# Mutating a minibinder against an I42 family protease inhibitor

The target was a bacterial protease inhibitor I42 family protein, or possibly one domain of it.

Target sequence: MIDICLGERIRIRLPENATTGYRWAIDHVDQTLIETITTEPHYPSNAVGSGGEVEFIFQSKKIGSGEIALKHWRHWEGDSSITQRFLLHFNVRS

Starting binder: MKASARAKVFKNEEEAERILKEMYEDFMKRYGSRMSEEKKREFEELLRKIYEEVKRKGNAFTAQFFLFRFLERNIGEEEAERFFLAHQ

All structures and binding changes here were computed predictions, and none was measured.

## Mutant 1: Ala5Arg and Phe66Met

On the binder's first strand, Ala5 made backbone hydrogen bonds with target Arg11 and Arg13. Phe66, in binder helix 3, rested against target Met1, Ile2 and Leu88.

With Ala5Arg and Phe66Met, the binder was expected to bind far less tightly, so the starting sequence remained the working design. No reliable pose emerged. An arginine beside two target arginines may have disturbed the strand pairing, though neither mutation was tested alone.

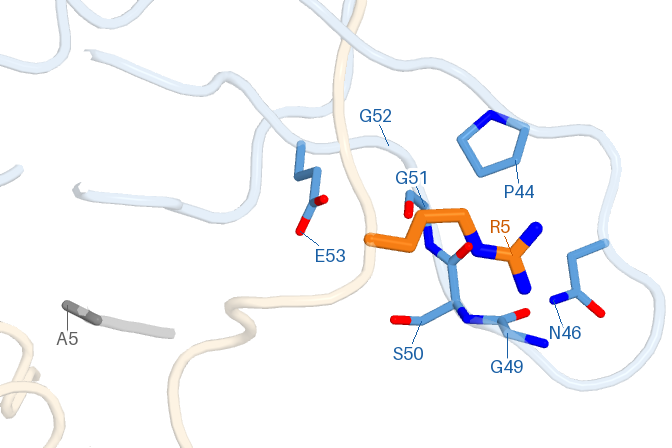
Ala5Arg overlaid on the earlier pose near target Asn46 and Glu53, with the old side chain gray, the new one orange and target residues blue. Each close-up shows one of several predicted models, with close polar atoms joined by dashes; only those that persist from model to model count as bonds in the text.

## Mutant 2: Asn59His, Phe61His and Gln88Tyr

Binder loop residue Asn59 hydrogen-bonded to target Gln84, while Phe61 in helix 3 nestled against target Leu14, Pro15, Trp24 and Gln84. The binder's terminal Gln88 had no steady partner.

This mutant was predicted to bind much worse and was dropped. Its placement was uncertain, but polar histidine probably suited Phe61's largely hydrophobic surroundings poorly.

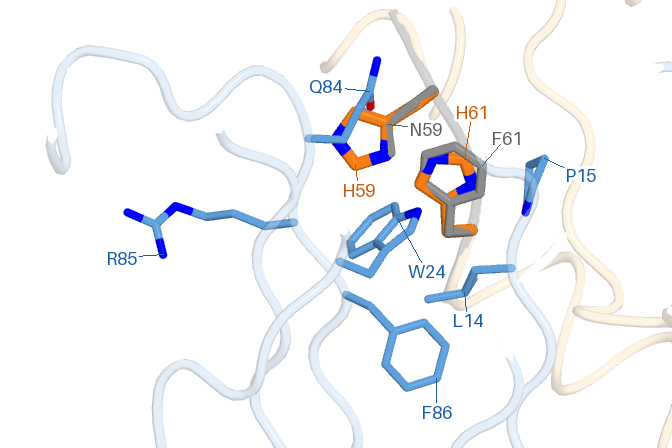
Phe61His and Asn59His on the earlier pose, near target Trp24 and Gln84.

## Mutant 3: Met1Leu and Val9Trp

Both positions lay in binder loops. Met1 grazed target Arg9, and Val9 leaned on target Pro15.

I'd call this pair a big winner for predicted binding, and it entered the working design. Leu1 lay against target Arg9 and Arg11, while Trp9 spanned target Pro15, His72 and Gln84. Binder Asn59 lost its hold on that glutamine. Broader packing plausibly outweighed the loss, although either mutation could have driven the gain.

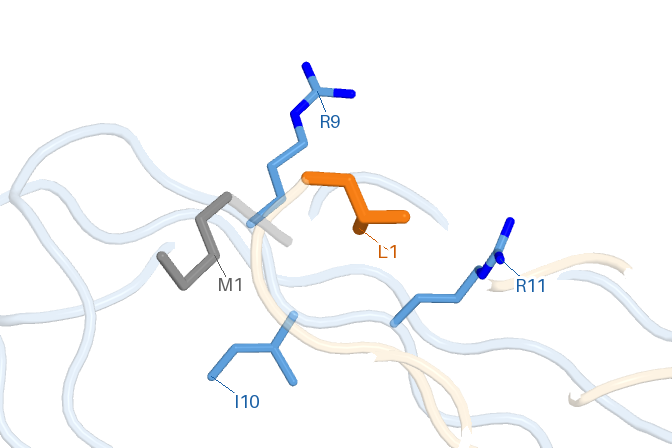
Met1Leu beside target Arg9 and Arg11, with the old binder laid onto the new pose.

## Mutant 4: Ala7Tyr, Lys57His and Phe66Met

Binder strand residue Ala7 paired backbones with target Arg13, and Lys57 in helix 2 brushed target Gln84. Phe66 now contacted target Met1 and Leu88.

With these mutations, the binder was expected to bind more tightly, and all three were kept. Tyr7 packed against target Arg13 and Leu14, Met66 met target Ile2, and His57 remained peripheral. Binder Ala3 lost its backbone pairing, but Thr62 gained packing with target Phe86, Arg69 bonded to target Asp3's backbone, and Ser4 switched its hydrogen bond from target Arg13 to Glu53.

Tyrosine's larger surface may have helped. Since Phe66Met was tolerated here, Ala5Arg became the likelier culprit in the first mutant.

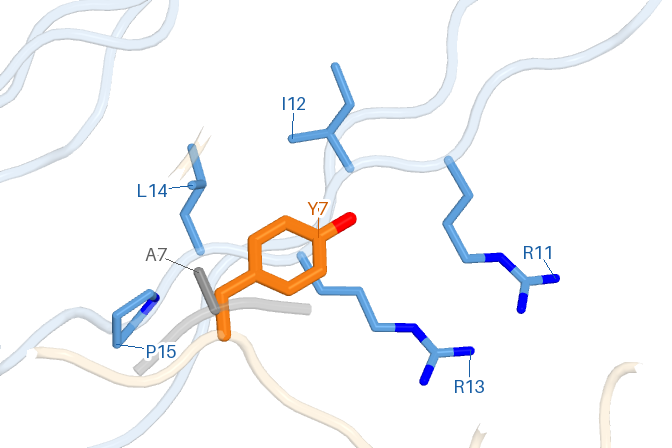
Ala7Tyr beside target Arg13 and Leu14.

## Mutant 5: Phe65Tyr and Arg69Gln

In binder helix 3, Phe65 sat among target Ile2, Ile10, Ile12, Phe86 and Leu88. Arg69 touched target Ile2, bonded to Asp3's backbone and formed a salt bridge with Glu8.

Here was the deal with this mutant: it bound far worse in the prediction, and was discarded. No dependable pose resulted. Burying tyrosine's hydroxyl among oily side chains could have been costly, as could losing the salt bridge.

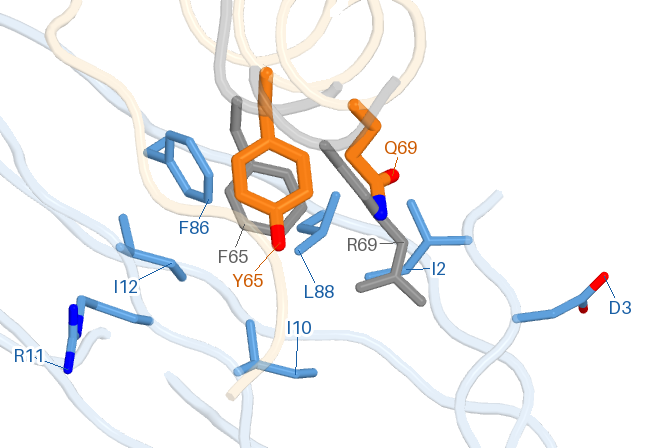
Phe65Tyr and Arg69Gln near target Ile2, Asp3 and Phe86.

## Mutant 6: Gly58Ser, Phe65Thr and Glu77Lys

Binder loop residue Gly58 skimmed target Gln84, Phe65 covered the target's hydrophobic patch, and Glu77 in helix 4 formed a salt bridge with target Arg11.

I'd call this trio a heavy loser for modelled binding, and it was set aside without a convincing pose. Threonine probably left the patch underfilled, while lysine put a positive charge near a target arginine.

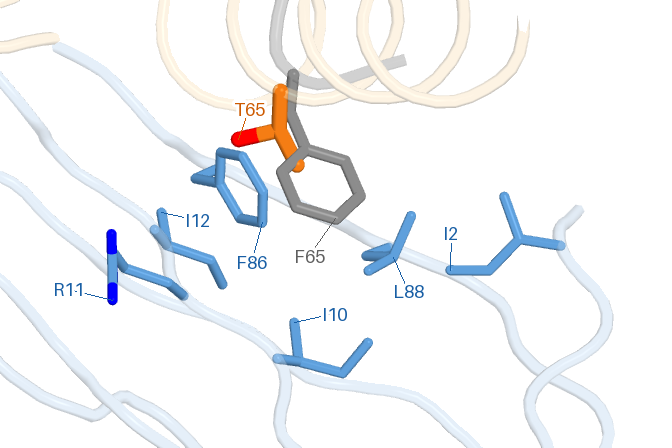
Phe65Thr on the earlier pose, near target Ile10, Ile12 and Phe86.

## Mutant 7: Ala5Tyr, Tyr7Ala and Phe65Arg

By now, binder Ala5 only grazed target Arg13 and Glu53. Tyr7 lay against target Arg13 and Leu14, and Phe65 occupied the hydrophobic patch.

With these mutations, binding was expected to weaken sharply, so the working design stood. The new contacts were unresolved, but burying arginine's charge and removing Tyr7's ring were both plausible costs.

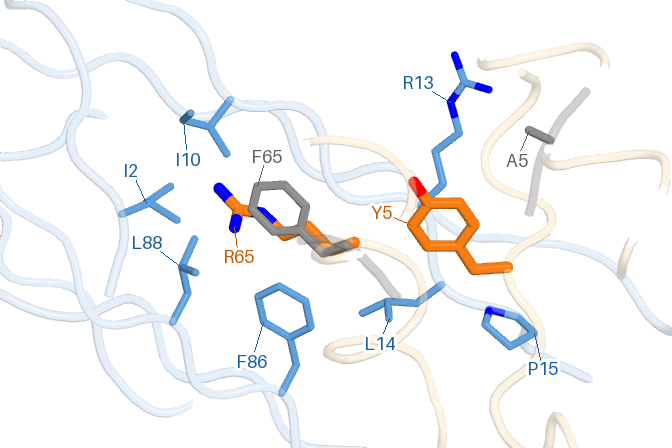
Phe65Arg and Ala5Tyr on the earlier pose, near target Ile10, Arg13 and Phe86.

## Mutant 8: Phe61Arg and Glu81Asp

Binder Phe61 covered the site around target Pro15 and Trp24, while Glu81 in helix 4 made a salt bridge with target Arg13.

The prediction for this mutant was much worse binding with no trustworthy pose, and it was rejected. Like histidine before it, arginine may have been too polar for position 61. Aspartate kept the negative charge at 81 but shortened its reach.

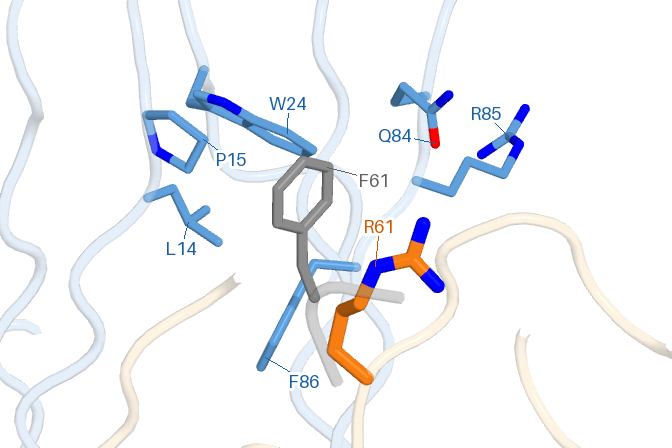
Phe61Arg near target Leu14, Pro15 and Trp24.

## Mutant 9: Ala5Gly and Thr62Phe

Binder Ala5 lightly touched target Arg13 and Glu53. Thr62, in helix 3, contacted target Phe86 and hydrogen-bonded to Leu87's backbone.

I'd call this pair a major setback for predicted binding, and neither was kept. The binder could not be placed reliably. Phenylalanine lacks threonine's hydroxyl and may have crowded the target strand, while glycine may have loosened the binder's own.

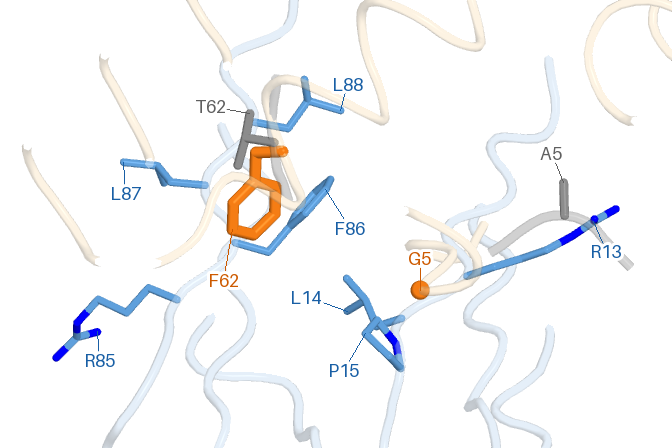
Thr62Phe and Ala5Gly on the earlier pose, near target Arg13, Phe86 and Leu87.

## Mutant 10: Ala5Tyr, Phe65Glu and Met66Glu

Binder Ala5 sat at the fringe near target Arg13, Phe65 filled the hydrophobic patch, and Met66 touched target Ile2.

With this trio, the binder was expected to hold far less tightly, leaving the working design unchanged. No clear pose formed, perhaps because two neighboring carboxylates would have had to shed water against a nonpolar surface.

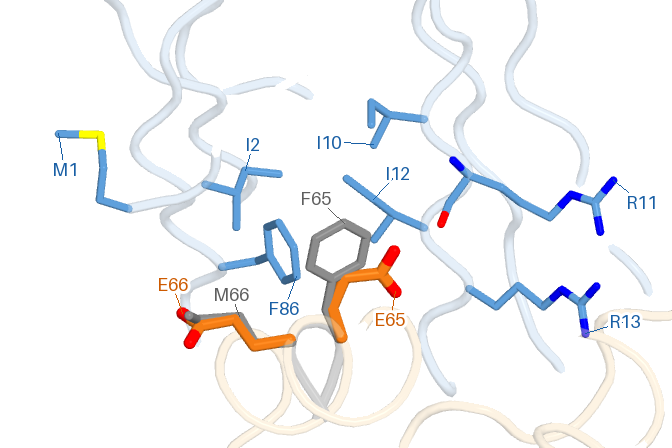
Phe65Glu and Met66Glu on the earlier pose, near target Ile2, Ile10 and Phe86.

## Mutant 11: Tyr7Ala and Phe65Ile

Two binder rings were replaced: Tyr7, against target Arg13 and Leu14, and Phe65, in the hydrophobic patch.

Here the computed verdict was much weaker binding, and the mutant was dropped with its pose unsettled. Isoleucine is also hydrophobic, so position 65 may have needed phenylalanine's size and flat shape, but losing Tyr7 could equally explain the result.

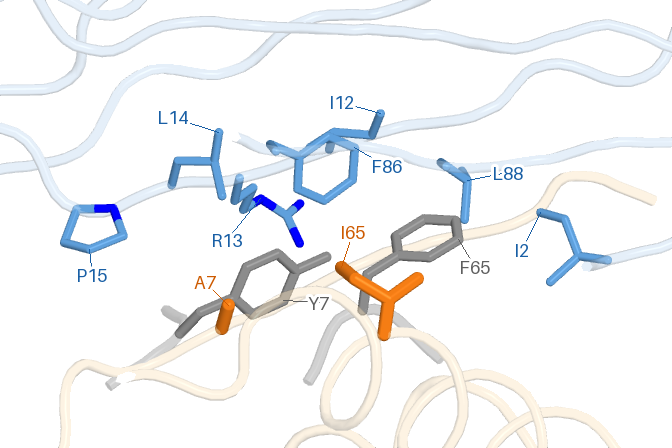
Phe65Ile and Tyr7Ala near target Ile12, Arg13 and Phe86.

## Mutant 12: Ala5Ile, Trp9Gln and Thr62Lys

Binder Ala5 brushed target Arg13 and Glu53, Trp9 covered target Pro15, His72 and Gln84, and Thr62 engaged target Phe86 and Leu87.

I'd call this set a big loser for predicted binding, and it went no further. There was no reliable pose to inspect, but glutamine probably could not replace tryptophan's broad face, nor long, charged lysine the compact threonine.

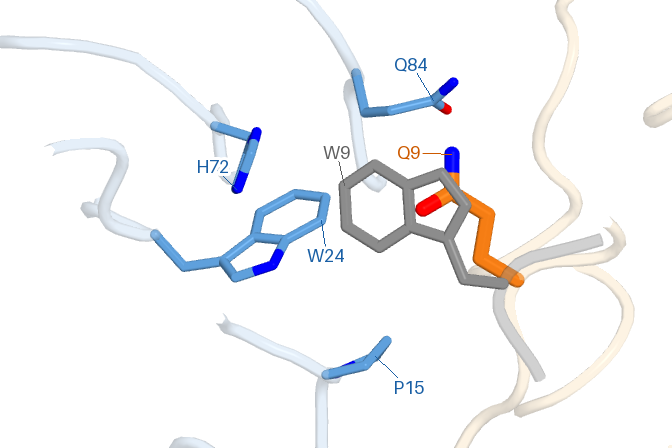
Trp9Gln on the earlier pose, near target Pro15, His72 and Gln84.

## Mutant 13: Ser4Gly and Arg69Ala

Binder loop residue Ser4 hydrogen-bonded to target Glu53, while Arg69 engaged target Ile2, Asp3 and Glu8.

With Ser4Gly and Arg69Ala, the binder was expected to bind more tightly, and both joined the working design. Gly4 merely grazed target Arg11, as Ala69 did target Ile2. Binder Arg73, one helical turn along, took over the Ile2 packing and the bond to Asp3's backbone, perhaps because alanine made room.

Meanwhile, binder Thr62, Phe65 and Glu77 lost their respective interactions with target Phe86, Ile2 and Arg11, so the contacts did not fully explain the gain.

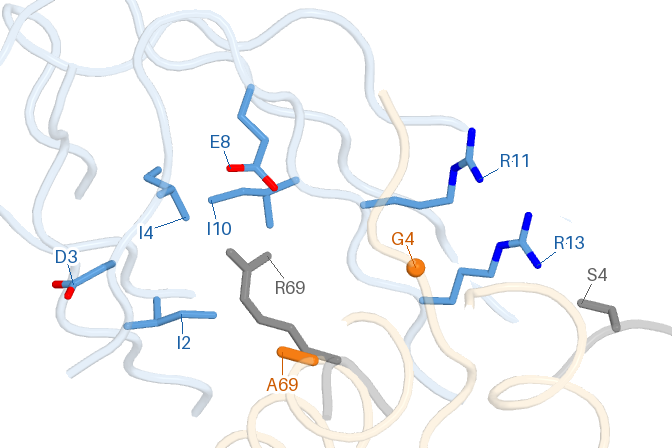
Arg69Ala and Ser4Gly near target Ile2, Asp3, Glu8 and Arg11.

## Mutant 14: Gly4Trp and Asn59Gln

These binder loop residues made only glancing contacts, Gly4 with target Arg11 and Asn59 with target Gln84.

Here was the deal with this pair: predicted binding fell steeply, and neither was retained. The pose shifted, with Trp4 against target Arg13 and Gln59 lacking a steady partner. Binder Tyr7 traded target Arg13 for Pro15 and Thr62 reached target Leu88, but Trp9 lost target Pro15 and Arg6 lost its salt bridge to target Glu53. The added bulk at position 4 may have displaced the strand.

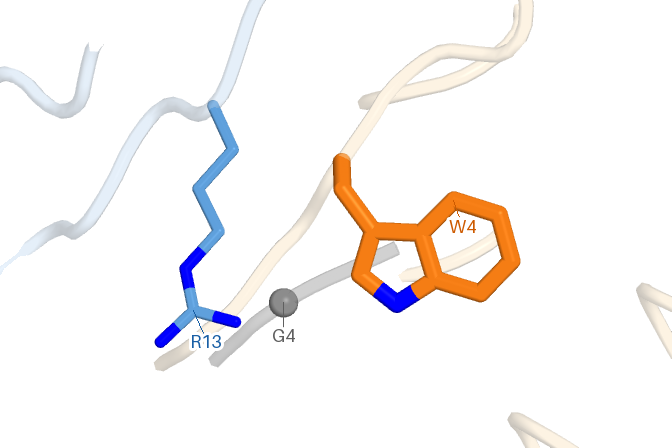
Gly4Trp beside target Arg13, with the old binder laid onto the new pose.

## Mutant 15: Arg6Asn, Tyr7Ala and Gly58Ala

On the binder's strand, Arg6 paired with target Glu53 and Tyr7 rested on target Arg13 and Leu14. Gly58 skimmed target Gln84.

I'd call these a heavy loss for modelled binding, and the working design stayed put. The pose was uncertain, but removing a salt bridge and the adjacent ring likely weakened the strand's grip.

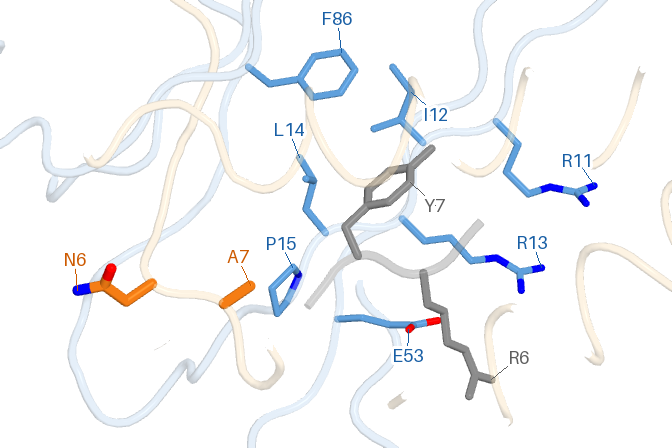
Tyr7Ala and Arg6Asn on the earlier pose, near target Arg13, Leu14 and Glu53.

## Mutant 16: Gly4Leu, Phe65Tyr and Glu81Arg

Binder Gly4 brushed target Arg11, Phe65 contacted target Ile10, Ile12, Phe86 and Leu88, and Glu81 paired with target Arg13.

With these mutations, the binder was expected to bind far less tightly, and none was kept. No dependable pose emerged. A buried hydroxyl was again a suspect, along with repulsion between binder Arg81 and target Arg13.

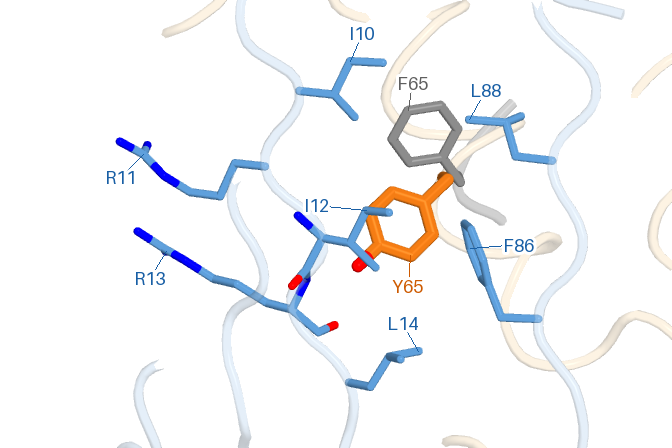
Phe65Tyr on the earlier pose, near target Ile10, Ile12, Phe86 and Leu88.

## What this target wants from a binder

The best design was mutant 13, carrying Met1Leu, Ser4Gly, Ala7Tyr, Val9Trp, Lys57His, Phe66Met and Arg69Ala. It had a confidently modelled interface and was predicted to bind far better than the start.

Final binder: LKAGARYKWFKNEEEAERILKEMYEDFMKRYGSRMSEEKKREFEELLRKIYEEVKRHGNAFTAQFMLFAFLERNIGEEEAERFFLAHQ

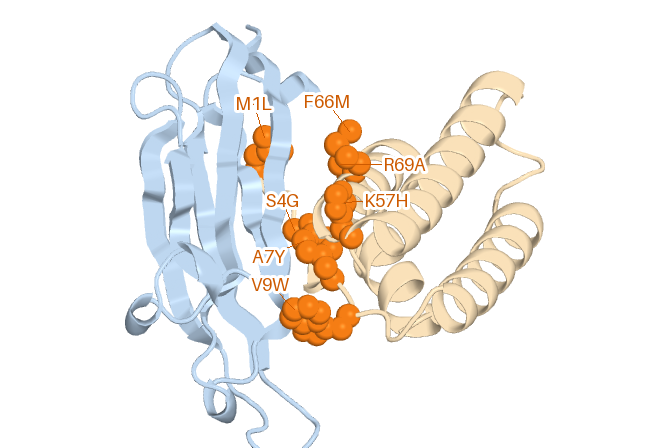
The final complex, with the target pale blue, the binder pale orange and side chains that differ from the start as orange spheres.

Because mutations always came in groups, the lessons for single positions are inferences. The predictions favored aromatic packing: binder Phe65 against target Ile10, Ile12, Phe86 and Leu88, and binder Phe61 against target Leu14, Pro15, Trp24 and Gln84. Binder Tyr7 and Trp9 extended that coverage to target Arg13 and His72, while Met66 covered target Ile2.

Around this core, they favored matched polar partners. Binder Arg6, Arg73 and Glu81 formed salt bridges with target Glu53, Glu8 and Arg13, respectively, and compact Thr62 hydrogen-bonded to target Leu87's backbone. Small residues at binder positions 4 and 69 suited this arrangement.

Every mutant that replaced binder Ala5, Phe61, Thr62 or Phe65, or removed the ring from Tyr7 or Trp9, was predicted to bind far worse. The predictions therefore favored keeping those residues and avoiding polar or charged groups on the hydrophobic patches, bulk at position 4, and positive charges facing target Arg11 and Arg13.